The target was a bacterial acylphosphatase. Its binding site was a largely hydrophobic patch where a helix lay beside β-strands. All structures and binding effects described here were predicted, and none was measured.

Target sequence: MCGRPGDDGDMRSAVDVTVTGRVQGVSFRYYADREADRLGVAGWVRNEPDGTVAAHVEGDPGAVAAFVRWCHDGPRLAHVEQVDVRDGTDQGLRSFGVR

Starting binder, a nanobody (VHH): QVQLVESGGGLVQPGGSLRLSCAASGFAFFLYAMNWVRQPPGKGLEWVSGISDDGSSTTYADSVEGRFTIIRDNDKKMVYLQMTSLKTEDTAVYYCAKDKTPVPPLTRSLSHLESEGQGTQVTVSS

Co-folded model of the target and the binder:
Amino acid sequence: MCGRPGDDGDMRSAVDVTVTGRVQGVSFRYYADREADRLGVAGWVRNEPDGTVAAHVEGDPGAVAAFVRWCHDGPRLAHVEQVDVRDGTDQGLRSFGVR
Amino acid sequence: QVQLVESGGGLVQPGGSLRLSCAASGFAFFLYAMNWVRQPPGKGLEWVSGISDDGSSTTYADSVEGRFTIIRDNDKKMVYLQMTSLKTEDTAVYYCAKDKTPVPPLTRSLSHLESEGQGTQVTVSS
Repeated sequence: MCGRPGDDGDMRSAVDVTVTGRVQGVSFRYYADREADRLGVAGWVRNEPDGTVAAHVEGDPGAVAAFVRWCHDGPRLAHVEQVDVRDGTDQGLRSFGVR
Repeated sequence: QVQLVESGGGLVQPGGSLRLSCAASGFAFFLYAMNWVRQPPGKGLEWVSGISDDGSSTTYADSVEGRFTIIRDNDKKMVYLQMTSLKTEDTAVYYCAKDKTPVPPLTRSLSHLESEGQGTQVTVSS
């Protein structure tokens, strides 16, 4: 098959996400975990001491983009002010976890 | 670090064509809308065109619609501006710019954009 890459990262993307706003204490991590499962992405989500929510997300580029799009809204009780994204390293994770 | 490197400018006569290129690195390119902006001689920046993160939507300033086409290639992290039917008023330094926010709706304004490149000069002489 012409054009098919081997077993490499071209089929997967990895990003690190920081969500700023009133995003802790609103079940952000619970709903992020559910959204990750729905989209089929791997990674993790955690609360940071500075009041932000951090996530690492890896998988199909379209699914990763959809997860980031969800982060702009977050759960209904959240008030998301900003979503920042940086290239991440694909860690080969097979599931999404809350930390 | 975000880097945007524009190229492809030059001197053309009215009615001519040019294709501008922008090479991007240092950010998750596939998550960002990309734009072209320009600065005519002695004037401020004006927005020219934008393209969504996946390339499914494009927008254009009224002054260039029908003449310019914005294109992206996410595999190569490239943005292009195909310019045709060039006019003297298209003379400017052209910059590519990323949106500040990942996965944003397209806008027709400068306020949501970042530009980090040196630009490429387009001169349309009568």

Residues are numbered sequentially along each chain, not by an antibody scheme. The helical side of the target's site comprised Pro61, Val64, Ala65, Val68, Arg69 and His72, and the strands supplied Ser13, Val15, Val83, Val85, Arg86 and Asp87. The starting binder, which served as the first running best, met this surface with Phe30, Leu31, Thr101, Pro102 and Val103. Every swap below was made in the binder.

## Trial 1: position 30

If Phe30→Glu was made, the binder was predicted to bind far worse. Phe30 had rested against the target's Ser13, Val15, Pro61 and Val64, whereas the variant could not be placed reliably. Burying a charge in that mostly nonpolar pocket was probably costly.

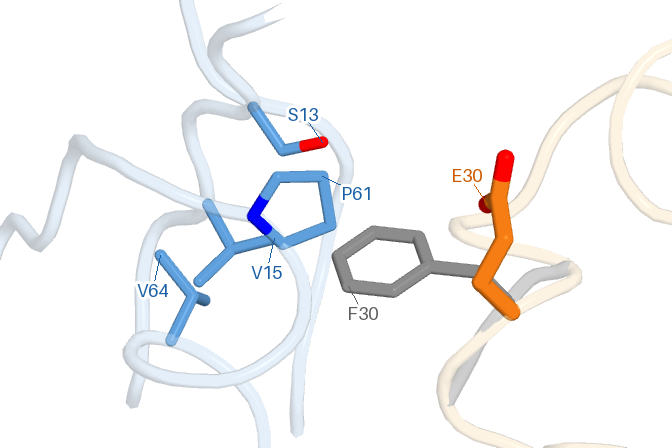
Phe30→Glu overlaid on the earlier pose, with the old side chain gray, the new one orange, and target Ser13, Val15, Pro61 and Val64 blue. Here and below, any dashes link polar atoms that lie close in one sampled model; the description keeps to bonds found in a majority of the models.

## Trial 2: positions 30 and 103

With Phe30→Leu and Val103→Tyr, computed binding came out far weaker than for the running best. Val103 had touched target Val68 and Arg69, but no dependable pose remained. Leucine may have underfilled Phe30's pocket, or tyrosine may have crowded the helix.

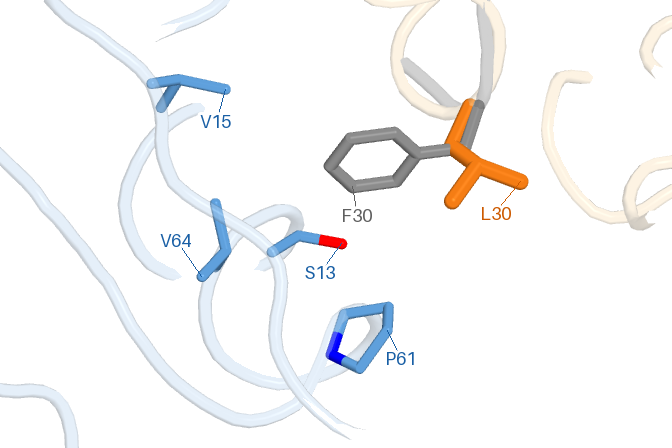
Phe30→Leu overlaid on the earlier pose, beside target Ser13, Val15, Pro61 and Val64.

## Trial 3: position 32

Next to the running best, the Tyr32→Ile variant was predicted to bind worse. Its placement was uncertain. Tyr32 had only grazed target Val85, so the contacts explained little of the loss.

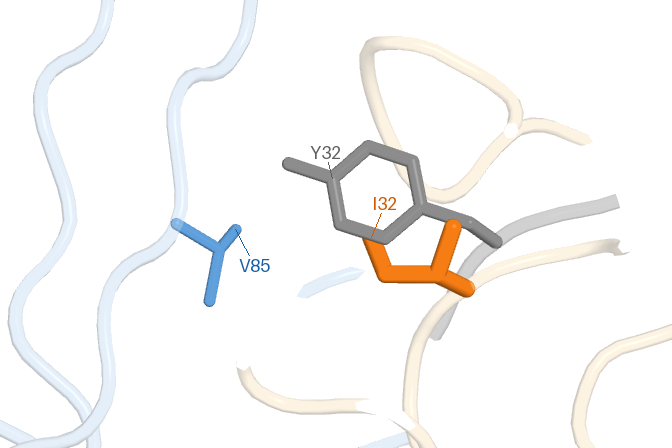
Tyr32→Ile beside target Val85.

## Trial 4: positions 28 and 31

The affinity of the variant with Ala28→Asp and Leu31→Ile was estimated to be far lower than that of the running best. Ala28 had brushed target Val15, Val85 and Asp87, while Leu31 had pressed on Ala65 and Val85. No convincing complex emerged. Repulsion from Asp87 and isoleucine's branching near the backbone were both plausible causes.

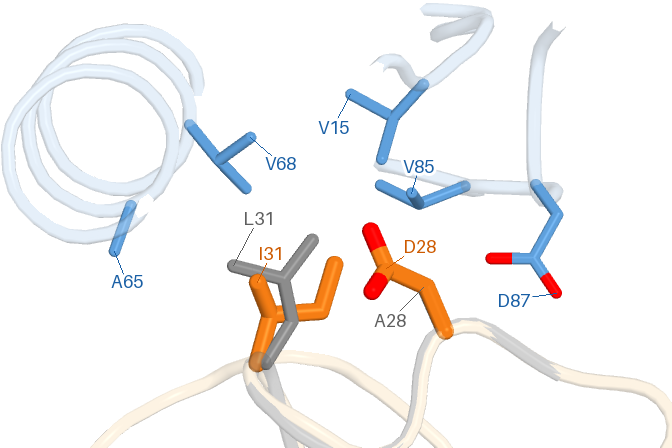
Ala28→Asp and Leu31→Ile overlaid on the earlier pose, beside target Val15, Ala65, Val68, Val85 and Asp87.

## Trial 5: positions 26 and 103

If Gly26→Trp and Val103→Tyr were made, binding was expected to be far worse. Gly26 had lacked any lasting target contact, and the variant's pose was unresolved. This second loss with Tyr103 suggested too much bulk against target Val68 and Arg69, although tyrosine had not been tested alone.

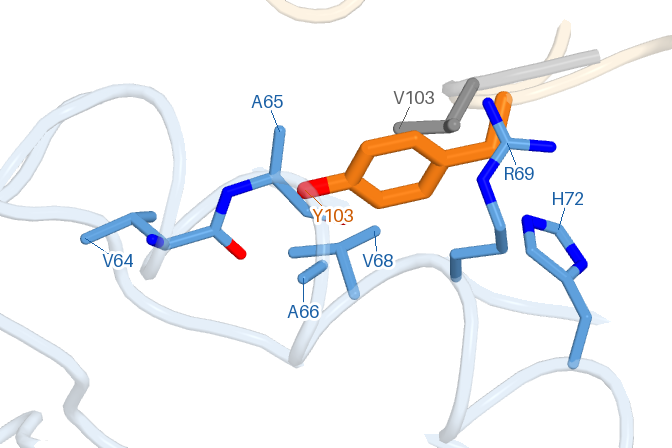
Val103→Tyr overlaid on the earlier pose, beside target Ala65, Val68, Arg69 and His72.

## Trial 6: position 28

With Ala28→Pro, modelled binding came out stronger than for the running best. Where alanine had made only glancing contact, proline settled against target Val15, Val85, Arg86 and Asp87, and the binder's Tyr32 now leaned on Val85. The ring probably added nonpolar surface while stiffening the loop. Pro28 was carried forward.

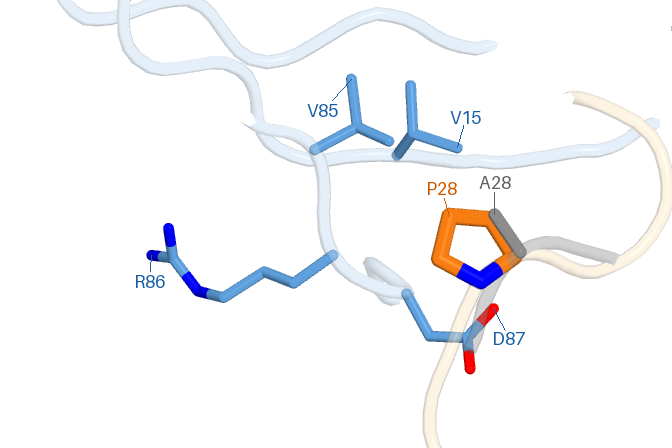
Ala28→Pro beside target Val15, Val85, Arg86 and Asp87.

## Trial 7: positions 102 and 103

Next to the running best, the variant with Pro102→Thr and Val103→Glu was predicted to bind far worse. Pro102 had nestled among target Val68, His72, Val83 and Val85, its backbone hydrogen-bonded to His72, while Val103 had covered Ala65, Val68 and Arg69. The variant had no reliable pose, perhaps because more polar side chains suited this greasy surface poorly.

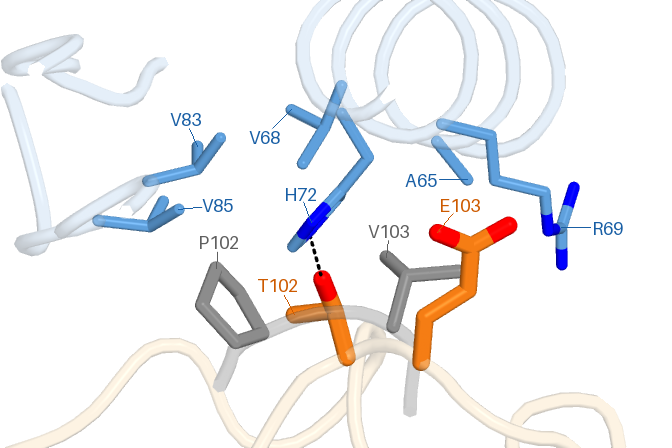
Pro102→Thr and Val103→Glu beside target Ala65, Val68, Arg69, His72, Val83 and Val85.

## Trial 8: position 28

The Pro28→Leu variant's affinity was estimated to be far lower than that of the running best. Proline's fit against target Val15, Val85, Arg86 and Asp87 gave way to an uncertain placement. Since leucine is also nonpolar, proline's shape or rigidity probably mattered.

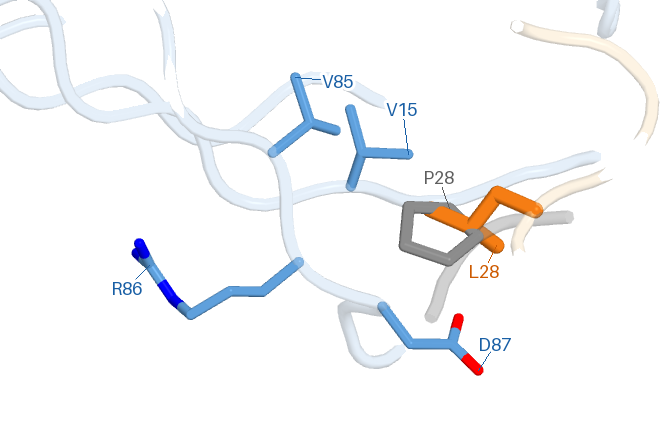
Pro28→Leu beside target Val15, Val85, Arg86 and Asp87.

## Trial 9: position 53

If Asp53→His was made, the binder was predicted to bind better. Aspartate had skimmed target Ala65, and histidine lightly reached Arg69 as well. Such faint contacts left the cause unclear, though shedding a charge at the rim may have lowered the cost of displacing water. His53 was kept.

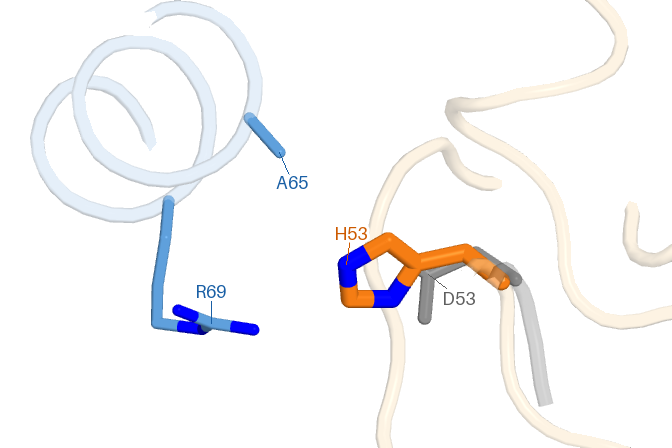
Asp53→His beside target Ala65 and Arg69.

## Trial 10: positions 103 and 109

With Val103→Lys and Ser109→Arg, computed binding came out far weaker than for the running best. No trustworthy pose was found. Ser109 had made no persistent target contact, so suspicion fell on lysine, which would bring a positive charge near target Arg69, but neither swap was isolated.

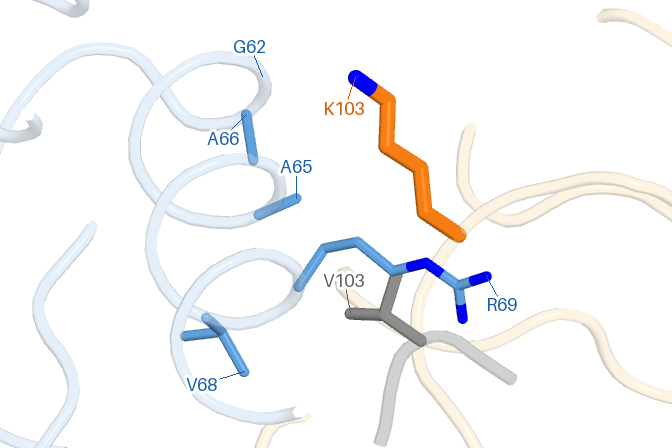
Val103→Lys beside target Ala65, Val68 and Arg69.

## Trial 11: positions 28 and 31

Next to the running best, the variant with Pro28→Met and Leu31→Ile was expected to bind far worse. Pro28 had lain on the target's strands and Leu31 on its Val15, Ala65 and Val85, but the new arrangement was indeterminate. Losing proline's rigidity, reshaping residue 31, or both could have spoiled the fit.

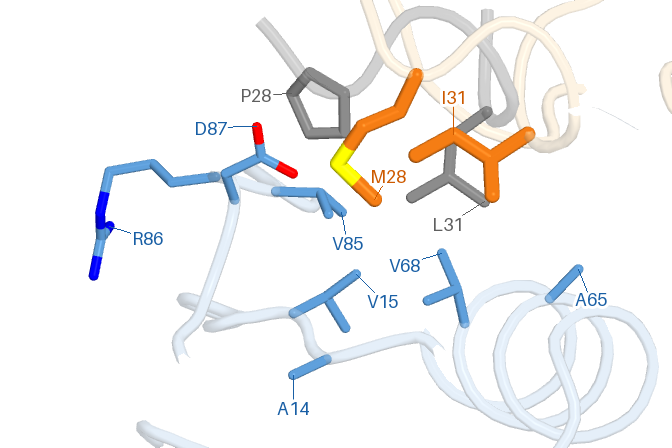
Pro28→Met and Leu31→Ile beside target Val15, Ala65, Val68, Val85, Arg86 and Asp87.

## Trial 12: positions 104 and 105

The affinity of the variant with Pro104→Gly and Pro105→Arg was estimated to be higher than that of the running best. Neither position engaged the target consistently before or after, so contacts did not explain the gain. Removing two prolines may have let the loop relax. Both swaps were retained.

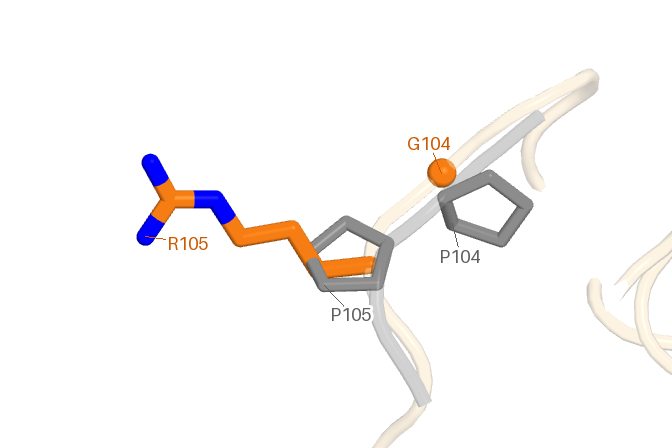
Pro104→Gly and Pro105→Arg, with no target residue near enough to draw.

## Trial 13: positions 32 and 109

If Tyr32→Phe and Ser109→Asp were made, binding was predicted to improve. Phenylalanine kept tyrosine's contact with target Val85, while residue 109 still had no regular partner on the target. Dropping a hydroxyl near valine may have helped, but the credit could not be divided. Both swaps joined the running best.

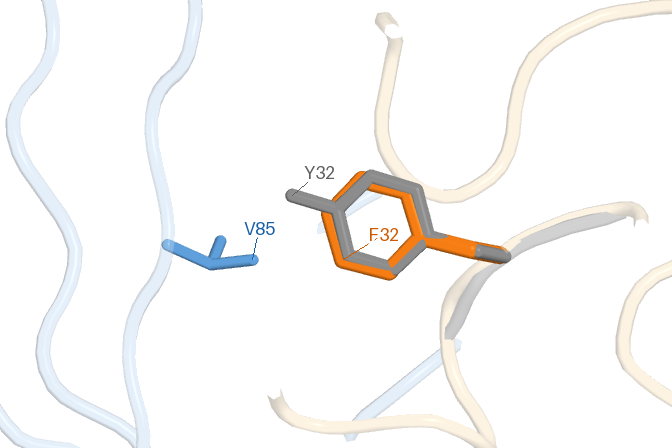
Tyr32→Phe beside target Val85.

## Trial 14: position 103

With Val103→Ala, modelled binding came out weaker than for the running best. Alanine held on to target Val68 and Arg69 but lost Ala65, while the binder's Leu31 picked up Val68. The smaller side chain apparently covered too little of the helix.

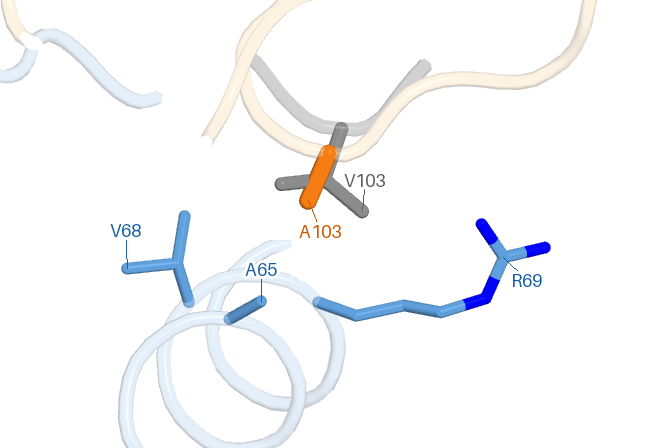
Val103→Ala beside target Ala65, Val68 and Arg69.

## Trial 15: position 102

Next to the running best, the Pro102→Trp variant was predicted to bind far worse. Tryptophan touched only target His72, giving up Val68, Val83 and Val85. The binder's Val103 took over the backbone hydrogen bond to His72 but left Ala65 and Arg69, and its Leu31 lost target Val15. The large ring probably could not fit where proline had sat.

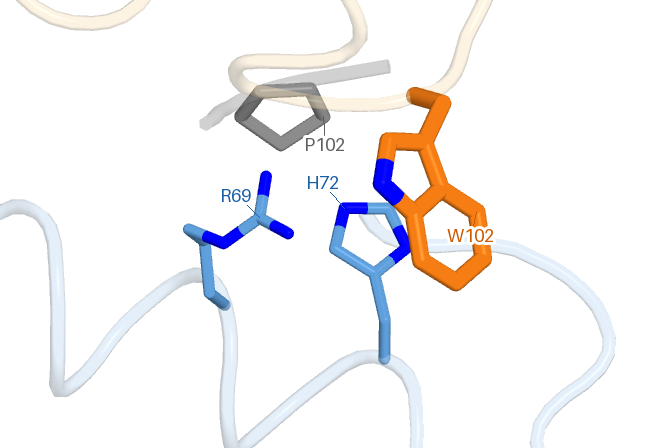
Pro102→Trp beside target Arg69 and His72, with the old binder overlaid on the new pose.

## Trial 16: position 28

The Pro28→Leu variant's affinity, in this later background, was estimated to be lower than that of the running best. Leucine reached the same target residues as proline. The binder's Val103 gained a backbone hydrogen bond to target Arg69, but Leu31 parted from target Val15. The penalty was milder than in trial 8, suggesting that the swaps adopted since then cushioned it.

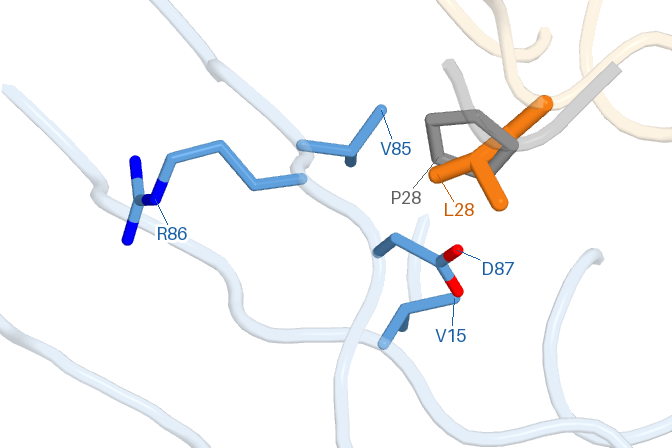
Pro28→Leu beside target Val15, Val85, Arg86 and Asp87.

## Trial 17: positions 32 and 103

If Phe32→Leu and Val103→Leu were made, the binder was expected to bind far worse. Leu32 no longer held target Val85, while Leu103 kept valine's partners. Elsewhere in the binder, Leu31 lost target Val15 and Pro102 lost target Val68, although Phe27 gained a backbone hydrogen bond to target Asp87. Either the missing ring or the extra bulk at 103 may have shifted the interface.

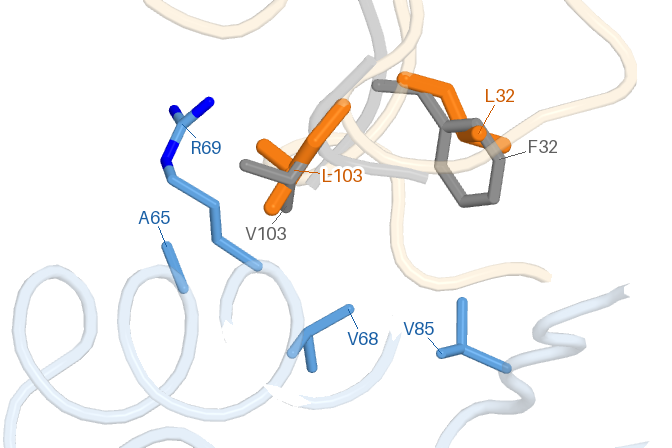
Phe32→Leu and Val103→Leu beside target Ala65, Val68, Arg69 and Val85.

## The overall best

The design from trial 13 ranked highest and was predicted to bind far better than the start. It carried Ala28→Pro, Tyr32→Phe, Asp53→His, Pro104→Gly, Pro105→Arg and Ser109→Asp.

Final sequence: QVQLVESGGGLVQPGGSLRLSCAASGFPFFLFAMNWVRQPPGKGLEWVSGISHDGSSTTYADSVEGRFTIIRDNDKKMVYLQMTSLKTEDTAVYYCAKDKTPVGRLTRDLSHLESEGQGTQVTVSS

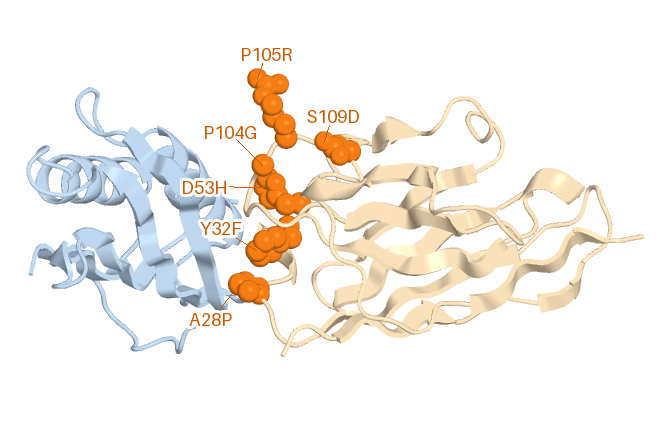
The final complex, with the target pale blue, the binder pale orange, and side chains that differ from the start as orange spheres.

## What the predictions favored

The predictions favored closely fitted nonpolar side chains on two binder loops. In the first, rigid Pro28 lay on the target's strands, aromatic Phe30 and aliphatic Leu31 bridged strands and helix, and an aromatic ring at 32 met target Val85. In the other, compact Pro102 sat among the target's valines with its backbone bonded to His72, and medium-sized Val103 covered the helix. His53 at the rim and the paired swaps at 104 and 105 also helped, for less evident reasons, while Asp109 was never separated from Phe32.

The clearest things to avoid, each tested alone, were glutamate at 30, leucine at 28, isoleucine at 32, tryptophan at 102 and alanine at 103. Paired swaps also cautioned, less conclusively, against aspartate or methionine at 28, leucine at 30 or 32, isoleucine at 31, and larger or charged side chains at 103.